Q: What surface of the target, a bacterial lipocalin-like domain-containing protein, does the binder cover?

Target: MKKLSALILALSAAMLVSCGGKGDNPTPANDDAASWKLGDYSYVKGGSSQSSQTNDGKTITAIVVSTTGDGGNYGAFSGSAVTITFYSNLGEGTYTLGTTETMVSNPASKIMNIDCTIGTAVNTGAVLYDSPSGGTAEVTKDSNGKFHVSVTTPVTLTKKISTGGGIPAAKDSYQFTLKNAN

Starting binder: EEEERRRRRRRRREELEEELEELFRELQDYAAFGPSSDDGGGPEEIIKKIFQVIFDIIELYEQEKEQ

A model of the two together, with the target as the first chain:
Amino acid sequence: MKKLSALILALSAAMLVSCGGKGDNPTPANDDAASWKLGDYSYVKGGSSQSSQTNDGKTITAIVVSTTGDGGNYGAFSGSAVTITFYSNLGEGTYTLGTTETMVSNPASKIMNIDCTIGTAVNTGAVLYDSPSGGTAEVTKDSNGKFHVSVTTPVTLTKKISTGGGIPAAKDSYQFTLKNAN
Amino acid sequence: EEEERRRRRRRRREELEEELEELFRELQDYAAFGPSSDDGGGPEEIIKKIFQVIFDIIELYEQEKEQ
Repeated sequence: MKKLSALILALSAAMLVSCGGKGDNPTPANDDAASWKLGDYSYVKGGSSQSSQTNDGKTITAIVVSTTGDGGNYGAFSGSAVTITFYSNLGEGTYTLGTTETMVSNPASKIMNIDCTIGTAVNTGAVLYDSPSGGTAEVTKDSNGKFHVSVTTPVTLTKKISTGGGIPAAKDSYQFTLKNAN
Repeated sequence: EEEERRRRRRRRREELEEELEELFRELQDYAAFGPSSDDGGGPEEIIKKIFQVIFDIIELYEQEKEQ
């Protein structure tokens, strides 16, 4: 029927357009693709994972978005990913950003944890920035039941974990925004 | 006796929180490379462990509230 044919065509066209992107219309931050900014560094989603688990009436959803790398003029900052954790049984709406400890100790509250990691696919150093208390994220749910997360008003993320000696030029904190993580 | 039991619960909760931080570090390693592997597994196994640890910590908080 027309619905099924349109769905198959849309998926095919999306893949072909992505593969055949003619270069005169590159794919920075369009509405379909997740994107995020950490300080002066801007990233576009290359891959994502969204999964959930329910226990005793509480459902936790984790969203991980990562960049495929930008062809990388950012050097040691070329790779990045965002990890989002929240109680999705609480539904859509405005969530307050908090640490993992705050989220876990308050499972009846709309509290979300966000981490943003930077590093390179081939280097030995990475740095993870974590959401402190404060700031907000917006959660929506699409017609397929998938959650979408955005942080439109910039929030400060603070360095929490360094791997492999970290990245020498990395600052202790950065301003963060996020568009359409799914 | 009850004080000792509260101290054990607090220590266990702290241990689980340390485990949770380590799991997020492991997830960081996956995230820094992105979906670079062709096995398609991604970070799913790490995320399942993260879920389990979070639920275990919540259960400890619920046990404390039963007092």

A: Mostly strands, rich in threonine, serine and small hydrophobic residues. Binder helix 1 crosses the target's V64, T83, T117 and L128, while helix 2 covers its S51 to N55, I60 and helical V104. All structures and outcomes here are computed, with no binding measurements behind them.

Q: Each mutant is compared with the template, the best binder so far. What does F33L do?

A: It is expected to hurt. F33, on helix 1, rests against target A121, and with leucine no reliable pose emerges. A flat ring may cover this loop better than a branched chain.

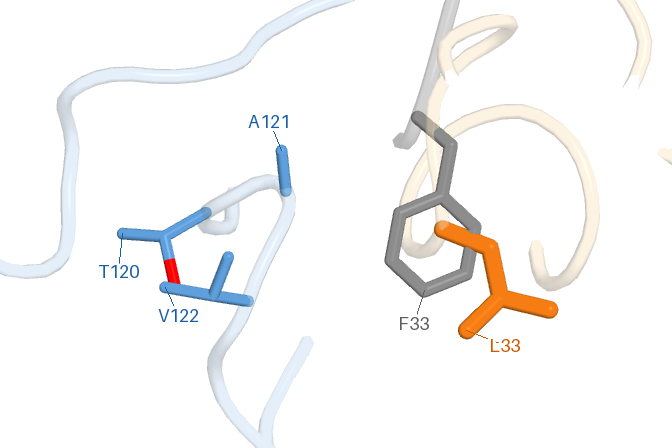
F33L overlaid on the earlier pose near target T120, A121 and V122, with the old side chain gray, the new orange and target residues blue. In every panel, a dashed line is a polar contact in that particular model; a bond that most other predictions lack is treated as absent in the text.

Q: And A31L, on the same helix?

A: Computed binding goes up. Alanine only grazes target S66 and A81, whereas leucine packs against V64 and A81, probably filling a hydrophobic gap. Binder F33 also gains target G125 and T163, though binder L27 and Q28 lose some packing. This becomes the template.

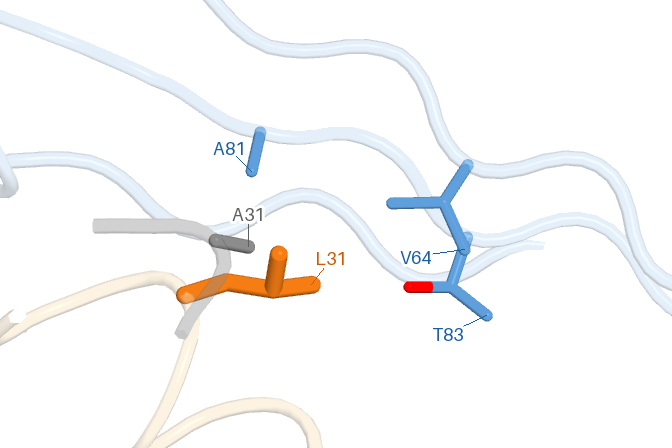
A31L with target V64, A81 and T83.

Q: What about I47T, on helix 2?

A: It is predicted to be very harmful. Isoleucine only brushes target S51, A62 and V64, yet threonine leaves no dependable pose. Such light contact hardly explains the loss; isoleucine may support the binder's own fold.

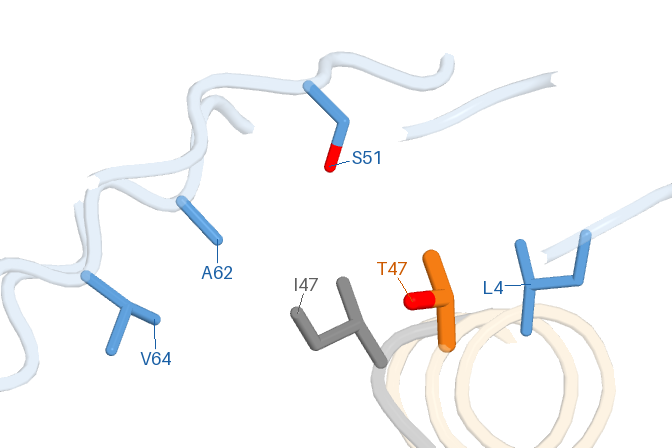
I47T with target S51, A62 and V64.

Q: How does F33Y fare?

A: Computed binding drops sharply. The template's phenylalanine lies against target N123, G125, A126 and T163, while the mutant cannot be placed with confidence. The added hydroxyl may be hard to accommodate.

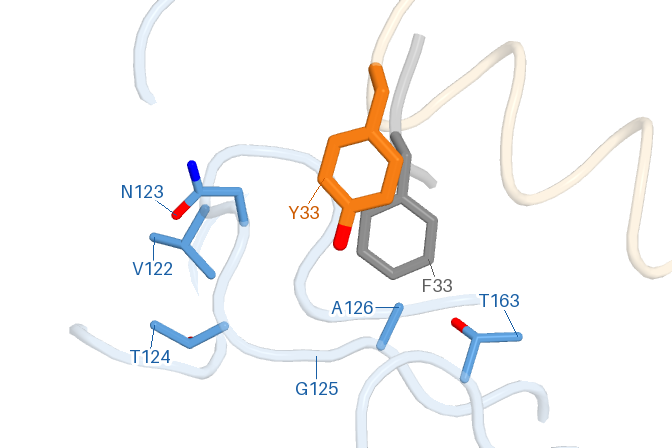
F33Y with target N123, G125, A126 and T163.

Q: And E21D with Y61W?

A: The pair is expected to reduce affinity greatly, and the pose becomes uncertain. Binder E21 forms a salt bridge with target K160, which the shorter aspartate might not reach. Binder Y61 only skims target S105. Either substitution could be responsible.

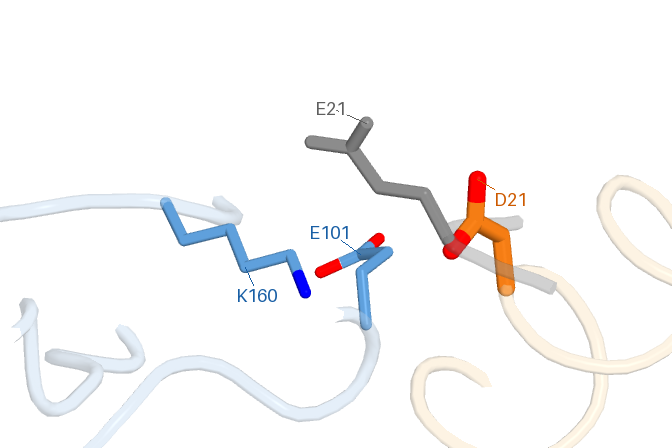
E21D with target E101 and K160.

Q: What about R25N with I54V?

A: Together they are predicted to be very harmful. In the template, R25 leans on target I161, and I54 on target I60 and V104. Both replacements are shorter and might lose that packing, but the mutant has no reliable pose to inspect.

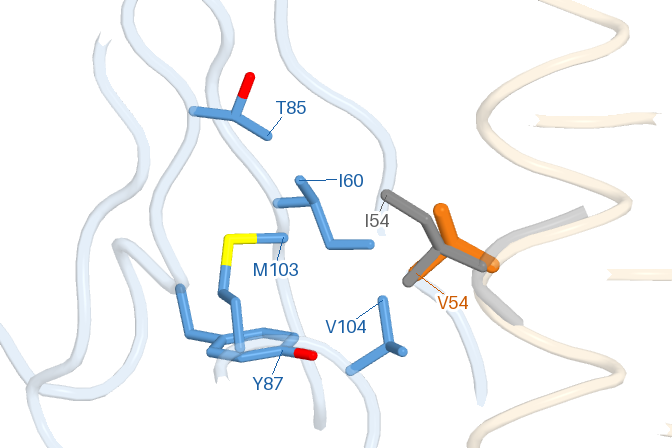
I54V overlaid on the earlier pose near target I60 and V104.

Q: What does F24S do?

A: It is expected to hurt badly. The helix 1 phenylalanine packs against target T100, and serine yields no convincing complex, plausibly because it removes a broad nonpolar surface.

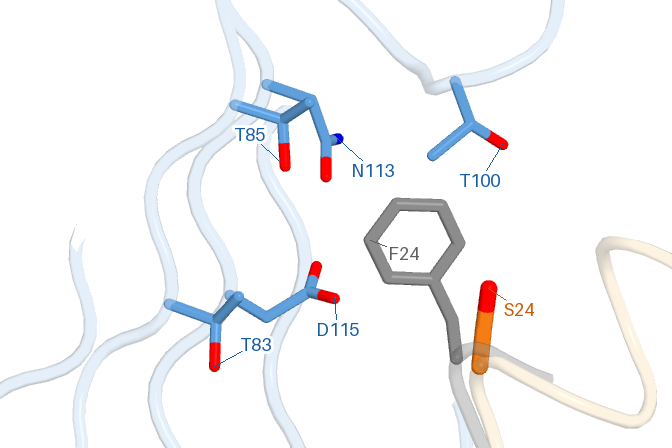
F24S overlaid on the earlier pose near target T83 and T100.

Q: And K48L, on helix 2?

A: Computed binding falls steeply, with no trustworthy pose. The lysine scarcely meets target Q53, so its contacts do not explain this.

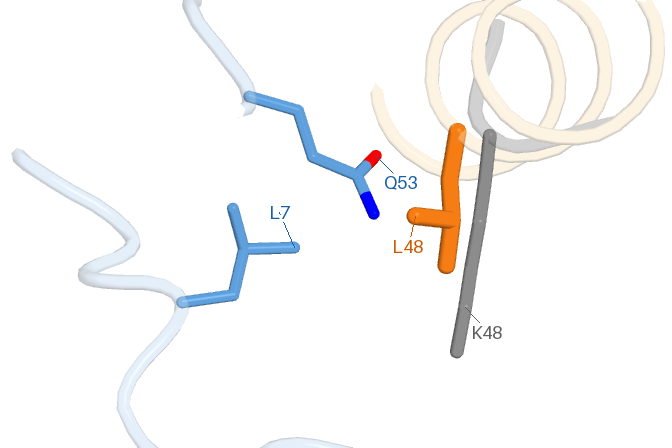
K48L with target L7 and Q53.

Q: What about I54L?

A: It is expected to reduce affinity greatly. Isoleucine sits against target I60 and V104, and leucine leaves the placement unresolved. The two are equal in size, so shape may matter in this template.

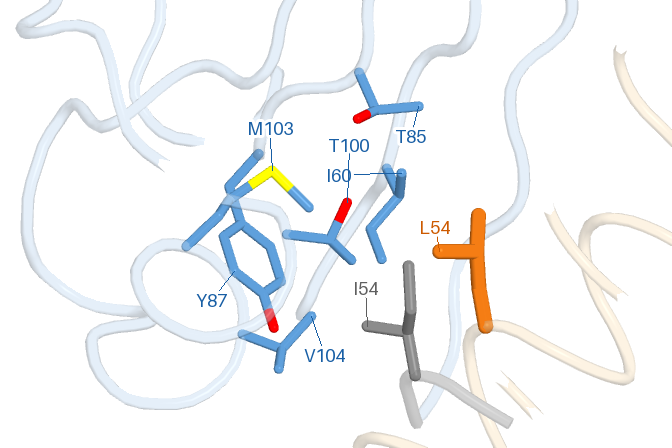
I54L with target I60, M103 and V104.

Q: How does Q28V with F55Y fare?

A: This mutant is predicted to be harmful. Valine gives up glutamine's hydrogen bonds to target T83 and T117, keeping L128 and adding I161 and T163. Tyrosine retains phenylalanine's packing and hydrogen bonds to the backbone of target Q53 and K58. However, the binder shifts, with its F24 leaving target T100 and its L31 leaving target V64. Those losses may outweigh the new bonds.

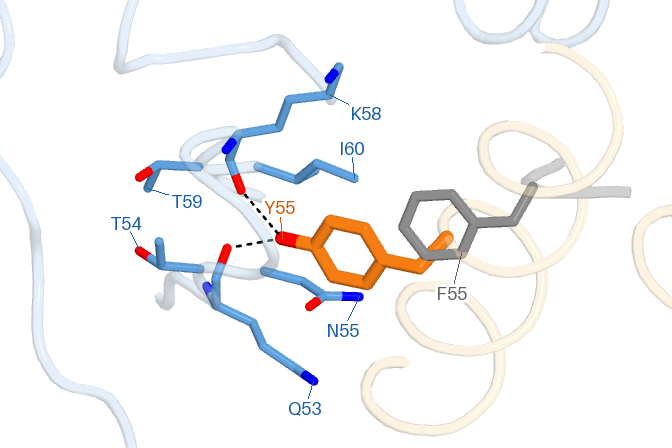
F55Y with target Q53, N55, K58 and I60.

Q: And F33W?

A: Computed binding goes down. Tryptophan keeps target T163 but loses N123, G125 and A126, suggesting that it fits the loop poorly. Binder Q28 also loses its hydrogen bond to target T83, although binder E62 gains a salt bridge with target K58.

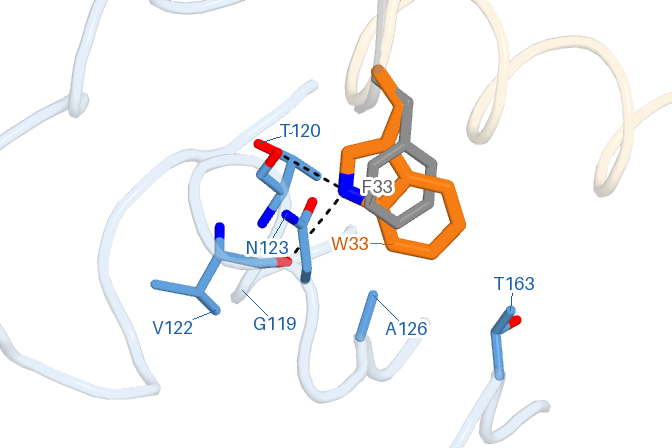
F33W near target N123, A126 and T163, with the old binder overlaid on the new pose.

Q: What if F33Y comes with Q52N?

A: The combination is expected to hurt. Asparagine hydrogen bonds to target Q53, which glutamine hardly reaches. Tyrosine, though, keeps only target T163, and binder Q28 loses its bonds to target T83 and T117. The loss is smaller than with F33Y alone, so Q52N may partly compensate.

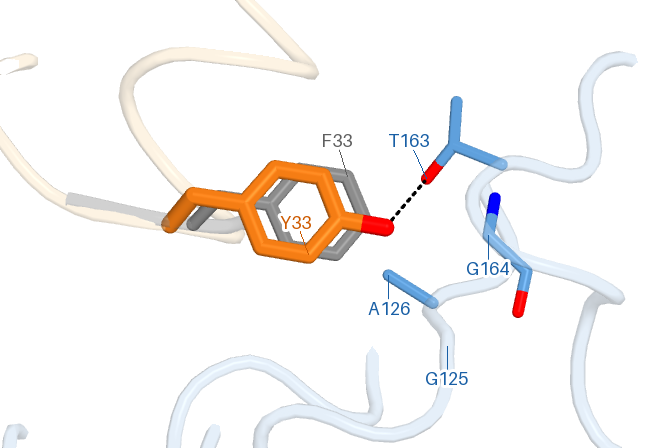
F33Y near target G125, A126 and T163, with the old binder overlaid on the new pose.

Q: And A32I with I54L?

A: The pair is expected to enhance affinity. Alanine at 32 makes only glancing contacts, while isoleucine packs against target S80, T117 and G119. Leucine at 54 keeps target I60 and V104, and binder Q28 trades its hydrogen bond to target T83 for one to T163. Since I54L alone is predicted to hurt, A32I probably supplies the gain and may let leucine settle. Both enter the template.

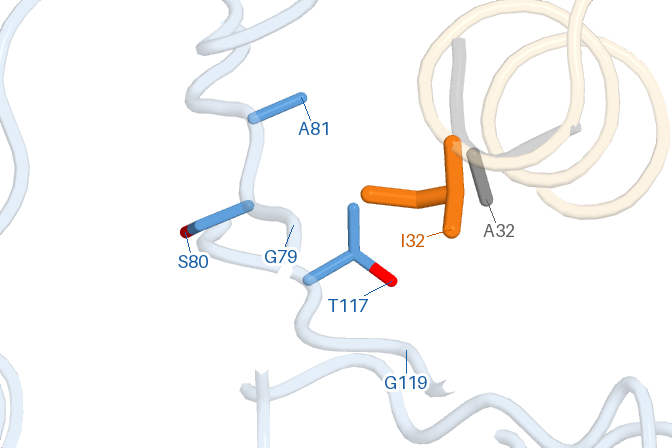
A32I near target S80, T117 and G119, with the old binder overlaid on the new pose.

Q: What does I58N do, further along helix 2?

A: It is predicted to be helpful. Isoleucine packs against target K58, Y87 and V104; asparagine instead hydrogen bonds to the backbone of V104, and binder L54 gains target M103. An amide seems to suit this accessible piece of backbone. The template takes on I58N.

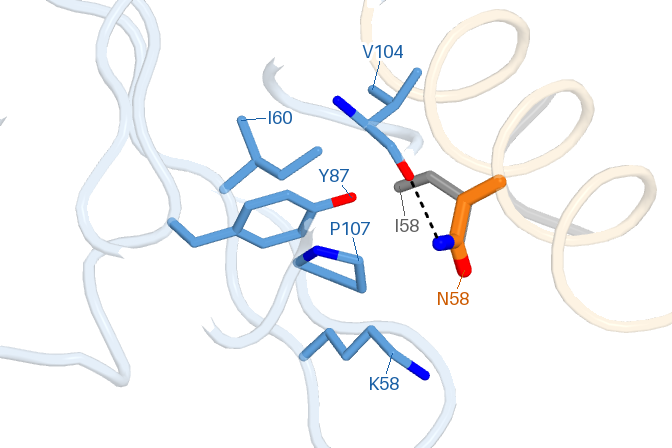
I58N with target K58, Y87 and V104.

Q: And F51H?

A: Computed binding goes down a long way. F51 spreads from helix 2 across target S51, S52, Q53, I60 and A62. Histidine gives no credible pose, perhaps being too small and polar for this patch.

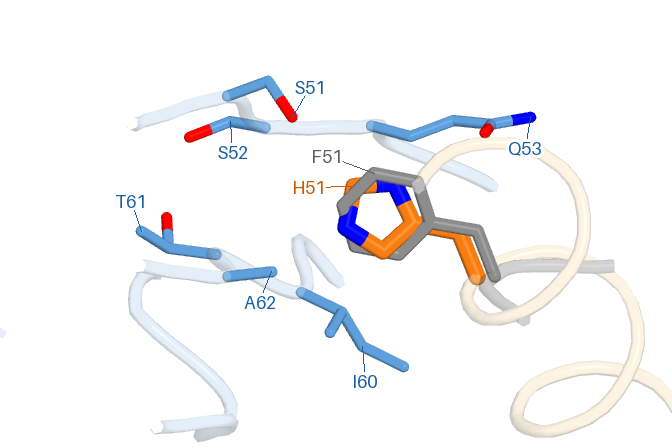
F51H with target S51, Q53, I60 and A62.

Q: What about L31V?

A: It is expected to hurt severely. Valine still touches target A81 but no longer V64, while binder F33 loses target A126 and binder L54 loses target M103. As with alanine, the side chain appears too short.

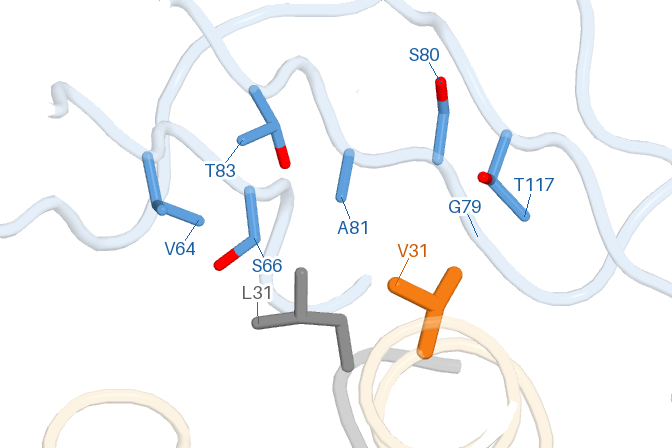
L31V with target V64 and A81.

Q: How does Q28H with S36P fare?

A: Computed binding goes up. Histidine keeps glutamine's packing on target T117 and L128 and adds A81, V82, T83 and D115. It hydrogen bonds to target T83 and T117 in place of T163, which binder D29 now touches. Position 36 has no lasting target contact either way, but proline might stiffen its loop, so the credit cannot be assigned. Both are carried forward.

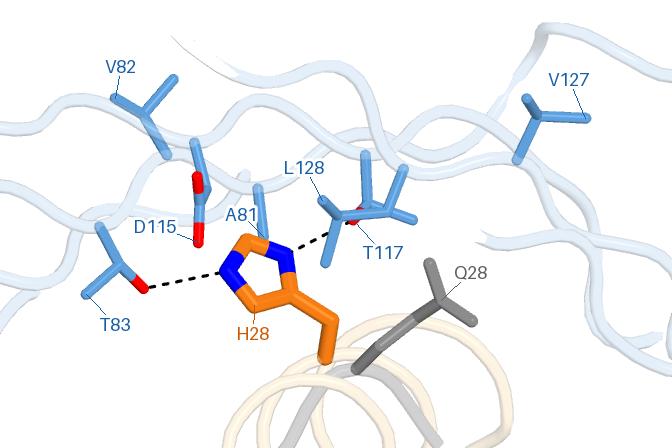
Q28H with target T83, D115, T117 and L128.

Q: And R25F?

A: It is predicted to be harmful. Arginine packs against target I161 alone, and phenylalanine extends to T117, L128, T163 and their neighbours. Yet binder H28 loses target A81 and V82, and binder F24 moves off target T100. The ring may gain its contacts by unseating better ones.

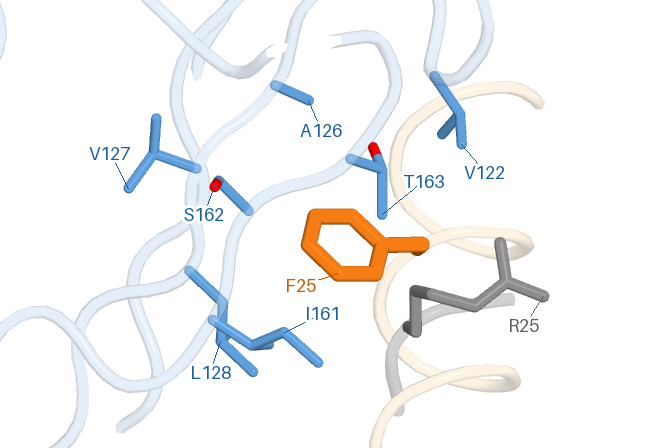
R25F with target L128, I161 and T163.

Q: Which design is best overall?

A: The template carrying Q28H, A31L, A32I, S36P, I54L and I58N. It has a confident modelled interface, and its computed binding is far above that of the start.

Final binder: EEEERRRRRRRRREELEEELEELFRELHDYLIFGPPSDDGGGPEEIIKKIFQVLFDINELYEQEKEQ

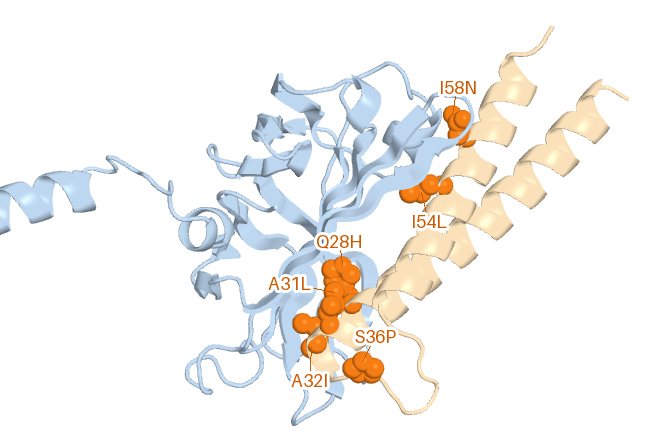
The final complex, with the target pale blue, the binder pale orange and side chains that differ from the start as orange spheres.

Q: What does this target want from a binder?

A: On helix 1, the predictions favor phenylalanine at 24 over target T83 and T100, leucine at 31 reaching target V64, and phenylalanine at 33 against the target's loop around A121. Isoleucine at 32 and a hydrogen-bonding histidine at 28 also look suitable, though each arrives with a second substitution.

On helix 2, they favor phenylalanine at 51 and an amide at 58 that can bond to the backbone of target V104. The best design also keeps F55 and an aliphatic side chain at 54 against target I60, with leucine favored only alongside I32.

The predictions argue against shrinking binder positions 24 or 31, making 47 or 51 more polar, putting leucine at 48, or replacing F33 with leucine, tyrosine or tryptophan. They also disfavor added contacts, as with R25F, that come at the cost of established packing.